# Sequence edits to a minibinder for a folate-pathway kinase

The target is 2-amino-4-hydroxy-6-hydroxymethyldihydropteridine pyrophosphokinase, a folate biosynthesis enzyme, from a Gammaproteobacteria bacterium.

Target sequence: MNQVYLGIGSNKNHPYFRINTVLKQINRIKTTSIIKRSSLYATKPLGPQAQPDFINSVIEIKTNLSPMELLYELQHLEKLHNRKKTKRWGPRSMDIDILIYNKLIMNTDKLVIPHPGLKYRDFVLLPLYEITSYGYEIPKYGKIMNLIKNL

Starting binder, 72 residues: MEVEFEPKTPALMKEFALVLPILGTDEDVVVRIRKEGDKIILTYRDRGKEKEKIIPLEKNEDGDVIIRIRLN

The site centers on an exposed target strand, L40 to A42, which pairs with the binder's second strand. To one side lie target P15 and Y16. To the other, helices present E130 and a largely hydrophobic patch of L126, Y129, M145 and I148. All structures are predicted, and the effect of each edit is inferred from computation rather than measured. Edits are made to the best binder so far, called the reference.

Trial 1. F16L with A17E ranks lower than the starting design. On the second strand, F16 rests against target Y41 and L126, whereas leucine only grazes Y41. E17 keeps the backbone hydrogen bond to target A42, but binder V19 loses its bond to target Y16. Reduced hydrophobic coverage may contribute, although the edits are not separated.

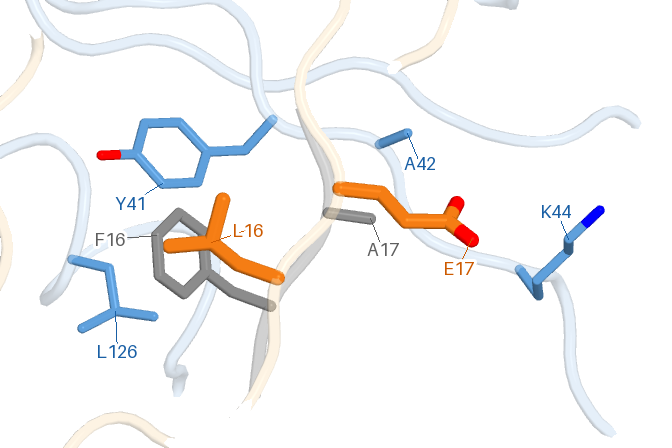
F16L and A17E near target Y41, A42 and L126, with old side chains gray, new ones orange and target residues blue. In every panel, a dashed line is a polar contact in that particular model; the text goes by what most predictions agree on, which may be fewer bonds.

Trial 2. With F5R and L18Y, computed binding goes down sharply. In the reference, first-strand F5 lies against target S39 and second-strand L18 against Y41. The variant cannot be placed reliably, so whether the added charge or the larger ring is at fault is unknown.

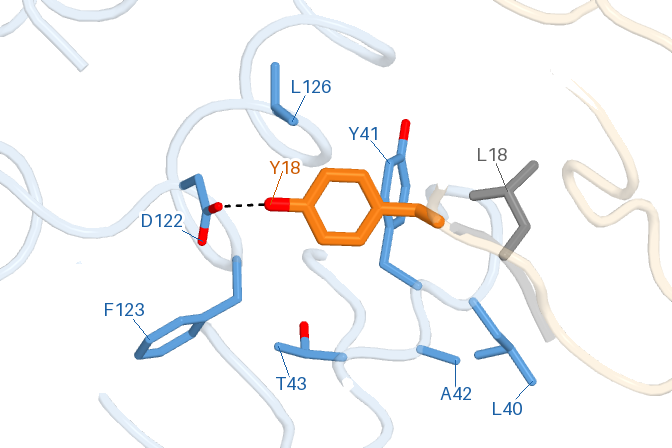
L18Y near target Y41, F123 and L126.

Trial 3. D28E ranks about level with the reference. This third-strand aspartate touches target P15. Glutamate, one carbon longer, also reaches Y16 and hydrogen-bonds to its backbone. The extra contacts bring no evident gain, and the edit is not kept.

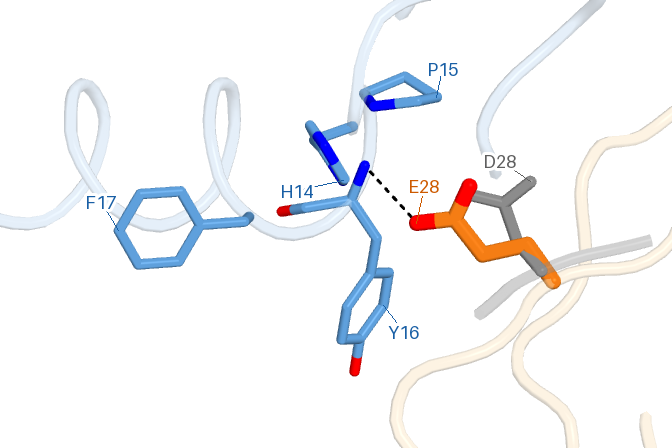
D28E beside target P15 and Y16.

Trial 4. P7V outperforms the reference in silico by a wide margin. The first-strand proline barely reaches target S39 and E130, while valine sits against E130. Valine also suits a β-strand and restores the backbone NH that proline lacks, so the gain may reflect both packing and strand geometry. P7V enters the reference.

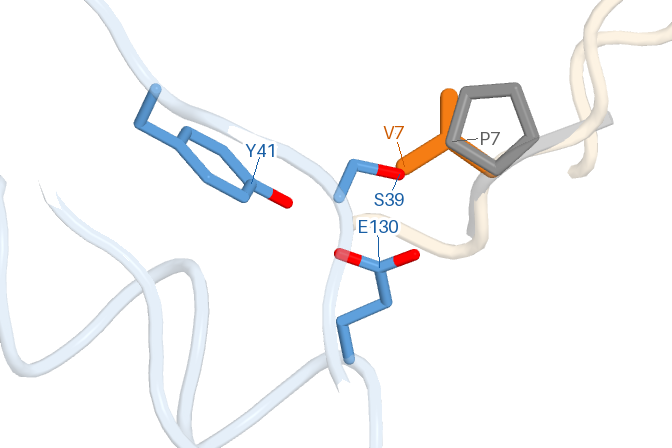
P7V with target S39, Y41 and E130.

Trial 5. P10M with R32W scores below the reference. Loop residue P10 contacts target L126, Y129, M145 and I148, and methionine trades L126 for K149. Binder A11 picks up L126, while L12 loses target K149 and L18 loses S39. On the third strand, R32 has no persistent contact, whereas tryptophan lies against target K44, P45 and P48. This new surface may be too little to offset a disturbed loop.

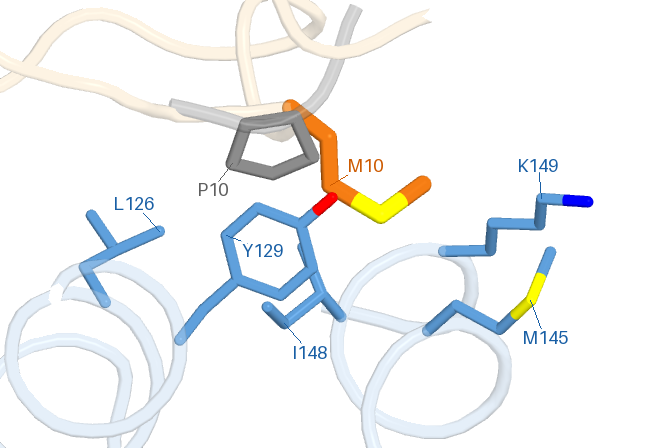
P10M among target L126, Y129, M145, I148 and K149.

Trial 6. V7K and K8L together rank far lower. In the reference, both first-strand residues contact target E130, and K8 also lies along Y129 and hydrogen-bonds to the T132 backbone. Leucine cannot make a side-chain hydrogen bond, and lysine favors strands less than valine. Either could matter, but the predicted pose is too uncertain to tell.

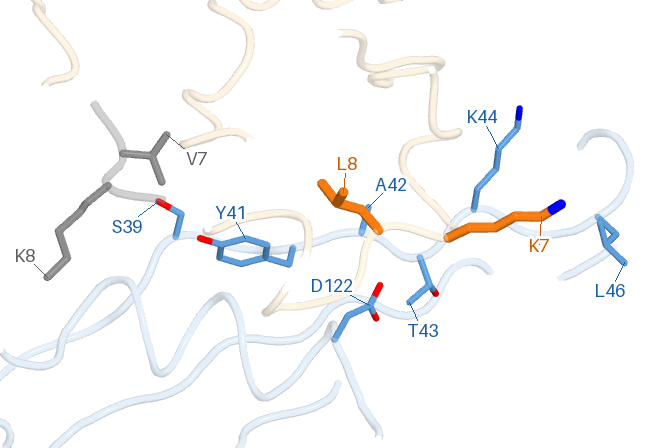
V7K and K8L overlaid on the earlier pose, with target S39, Y41, A42 and K44.

Trial 7. F5H with D28E scores above the reference. F5 by now has no steady target contact, while histidine hydrogen-bonds to target S39, a plausible match of polar ring to hydroxyl. D28 only brushes target P15 and Y16, whereas glutamate rests on both and bonds to the Y16 backbone. D28E alone was neutral in trial 3, but that preceded P7V, so the gain cannot be assigned to H5 alone. Both edits are carried forward.

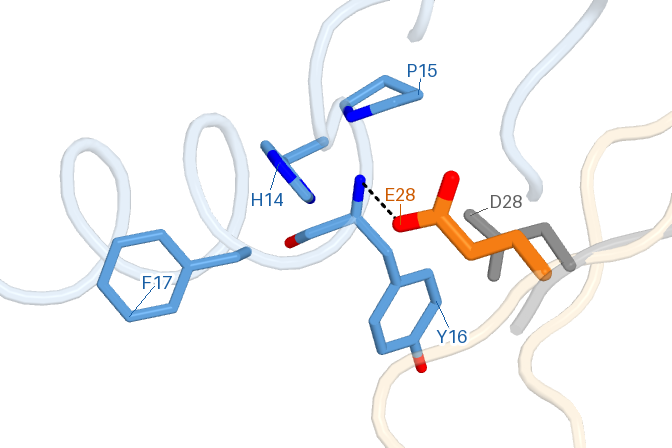
D28E with target H14, P15, Y16 and F17.

Trial 8. L12E with E15K leaves the ranking essentially unchanged. Loop residue L12 touches target M145, I148 and K149, and glutamate retains only K149. Position 15, on the second strand, makes no lasting contact with either charge. The hydrophobic contacts of L12 appear dispensable in this combination. Neither edit is kept.

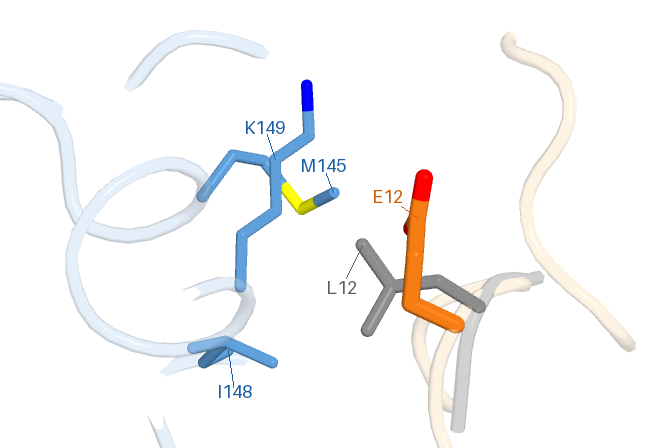
L12E beside target M145, I148 and K149.

Trial 9. R32K scores on a par with the reference and is not adopted. Arginine skims target P45 and lysine skims L46, while binder K8 gains a hydrogen bond to the target Y129 backbone. The swap preserves charge at a marginal contact, which probably explains the tolerance.

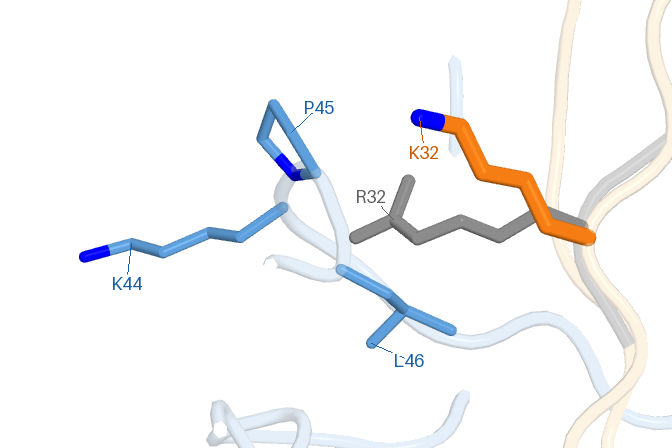
R32K near target K44, P45 and L46.

Trial 10. E15F with L18R underperforms heavily in silico. E15 has no stable contact to lose, but L18 covers target S39 and Y41, where arginine would put a charge in place of nonpolar packing. No dependable pose emerges. Both pairs that replace L18 fare badly, which suggests a need for leucine without isolating it.

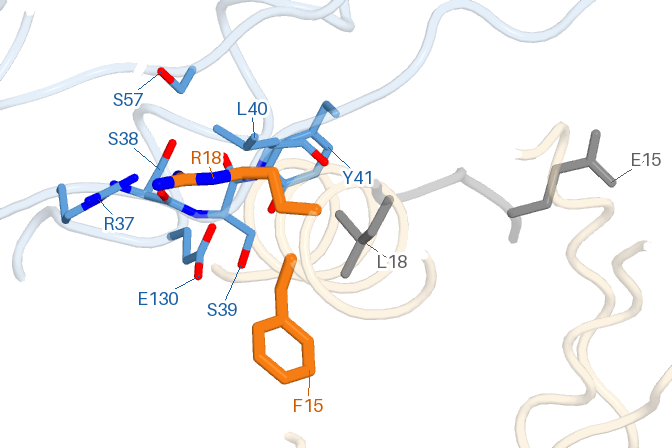
E15F and L18R overlaid on the earlier pose, with target S39, Y41 and E130.

Trial 11. Computed binding goes down steeply with E15I and E28K. Lysine reverses the charge at position 28 and removes the carboxylate that accepts a hydrogen bond from the target Y16 backbone. That loss is a possible cause, but the variant has no trustworthy pose and also makes position 15 hydrophobic.

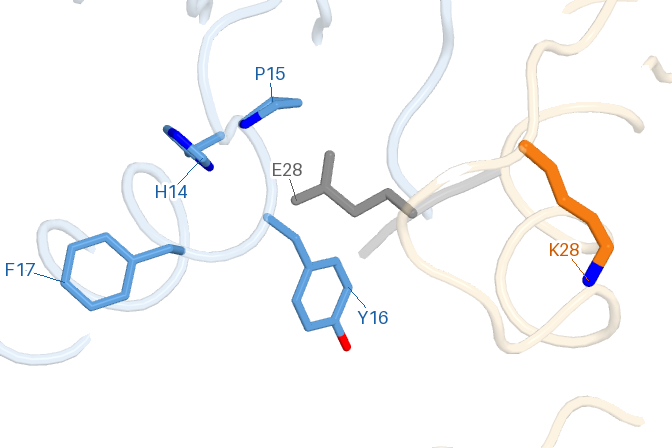
E28K overlaid on the earlier pose, beside target P15 and Y16.

Trial 12. E15L with A17L scores far below the reference. A17 pairs with target A42 through its backbone, which leucine could in principle also do, yet the complex is no longer predicted with confidence. The old contacts do not explain this. All three variants with a hydrophobic residue at position 15 drop sharply, though each carries a second edit.

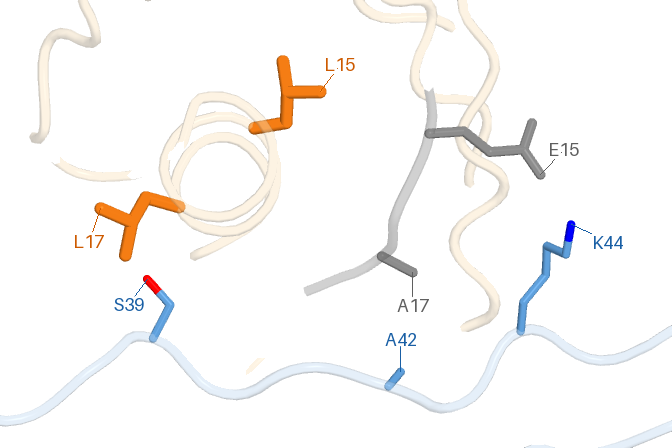
E15L and A17L overlaid on the earlier pose, with target S39, A42 and K44.

Trial 13. A17K ranks roughly equal to the reference. Lysine preserves the backbone bond to target A42, adds packing against that residue and forms a salt bridge with target D53. Position 17 can therefore hold a long side chain, although the ion pair may only repay the cost of desolvating it. A17 is retained.

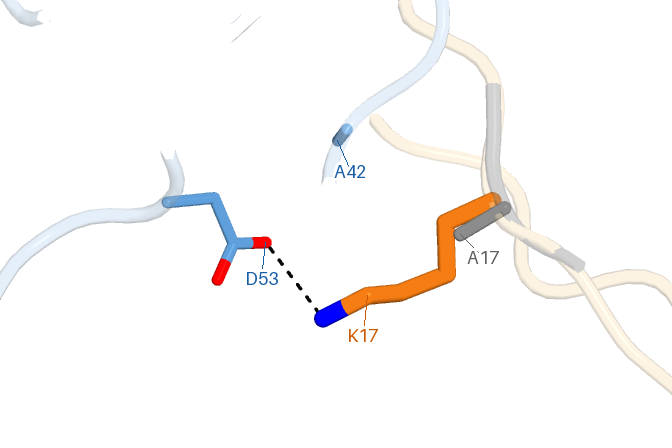
A17K with target A42 and D53.

Trial 14. T9V with L12V makes no appreciable difference to computed binding. First-strand T9 lightly touches target L126 and Y129, and the similarly sized valine lightly touches Y41 and Y129. V12 gives up target M145 and I148 but keeps K149, as E12 did. Both positions seem peripheral, and the reference stands.

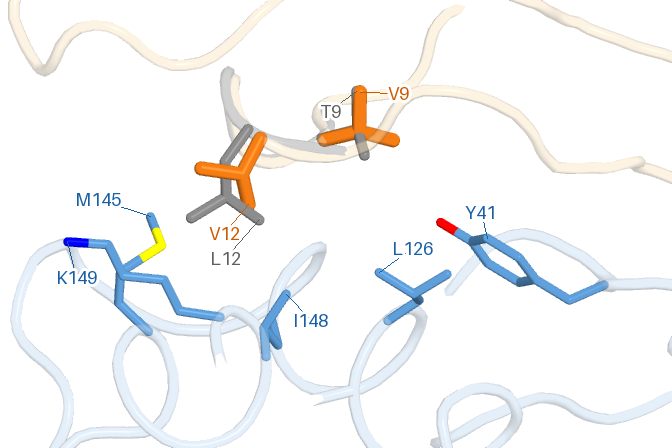
T9V and L12V with target Y41, L126, M145, I148 and K149.

Trial 15. P10R with V30L ranks lower. Arginine hydrogen-bonds to target Y129 and reaches Y134, but abandons proline's contacts with L126, M145 and I148. Binder L12 loses target K149, and M13 loses L126. On the third strand, L30 makes only glancing contact with target A42, A50 and P52, where V30 had nothing steady. A charged side chain seems a poor fit for the hydrophobic patch, though V30L may share responsibility.

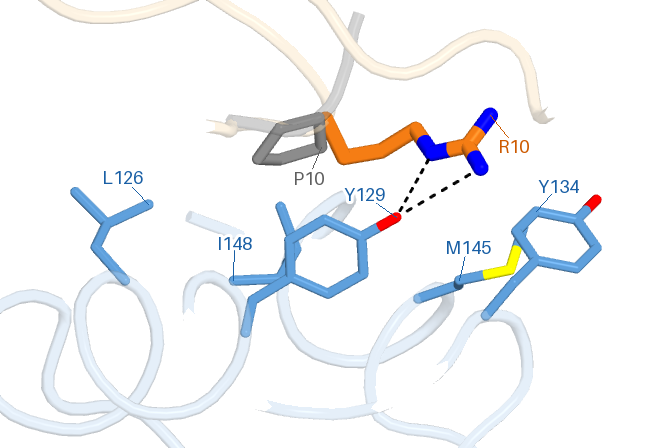
P10R with target L126, Y129, Y134, M145 and I148.

Trial 16. P10A and D64V together underperform the reference in silico. Alanine keeps target Y129, M145 and I148 but misses L126. Loop residue D64 packs and hydrogen-bonds with target Y129, which valine hardly reaches. Binder K14 gains a salt bridge to target D122 and V19 a backbone bond to Y16, but L12 again loses K149 and M13 loses L126. In all three P10 variants, positions 10 and 12 lose L126 and K149 respectively, suggesting that the rigid proline sets the loop's shape.

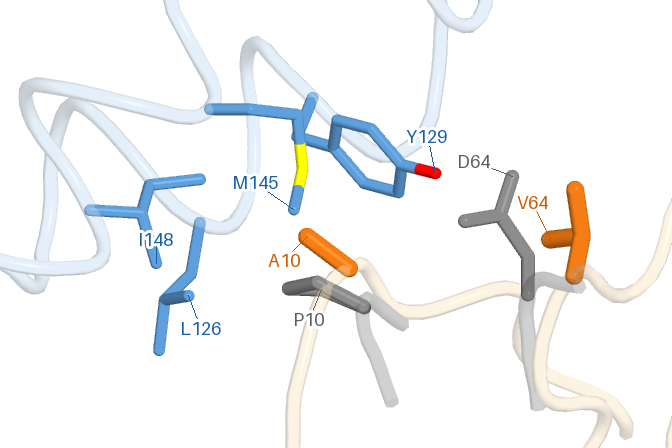
P10A and D64V with target L126, Y129, M145 and I148.

Trial 17. P21A sends computed binding down markedly. P21, on the second strand, lies against the aromatic side chain of target Y16, and the alanine variant has no reliable pose. This single edit isolates the position. Proline probably supplies ring-to-ring packing, a backbone constraint, or both.

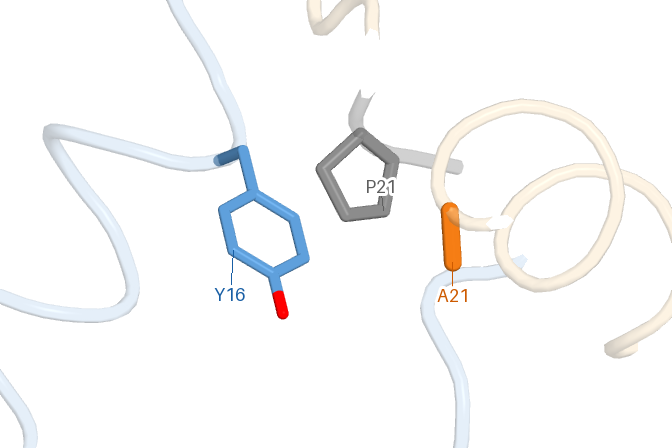
P21A overlaid on the earlier pose, beside target Y16.

The best design is that of trial 7, carrying F5H, P7V and D28E. It ranks far higher than the starting design, and its interface is predicted with confidence.

Final binder: MEVEHEVKTPALMKEFALVLPILGTDEEVVVRIRKEGDKIILTYRDRGKEKEKIIPLEKNEDGDVIIRIRLN

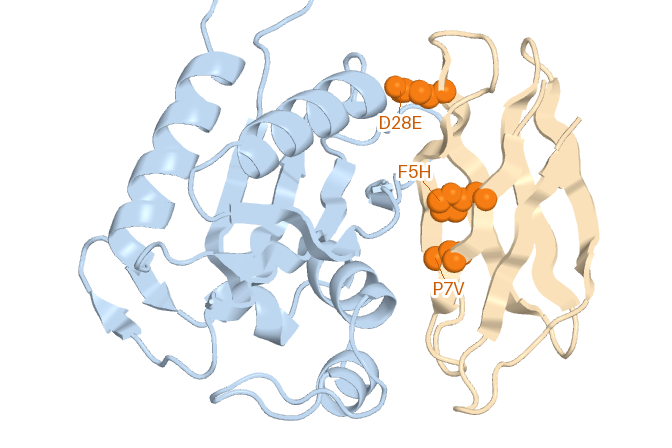
The final complex, with the target pale blue, the binder pale orange and the changed side chains as orange spheres.

For this target, the predictions favor a binder strand that pairs through the backbones of A17 and V19 with target A42 and L40, while hydrophobic F16 and L18 cover target Y41. Single edits give the clearest preferences: valine over proline at position 7, against target E130, and proline over alanine at position 21, against target Y16.

Paired edits point, less decisively, to a proline at position 10 on the L126, Y129, M145 and I148 patch. They also favor hydrogen-bonding side chains around the edges: H5 to target S39, K8 to the T132 backbone, E28 to the Y16 backbone and D64 to Y129. Positions 9 and 12 appear permissive, and 17 and 32 accept lysine without benefit. The predictions argue against replacing P10 or P21 and, with more doubt, against hydrophobic residues at 15, tyrosine or arginine at 18 and a positive charge at 28. Added contacts alone do not reliably raise predicted binding.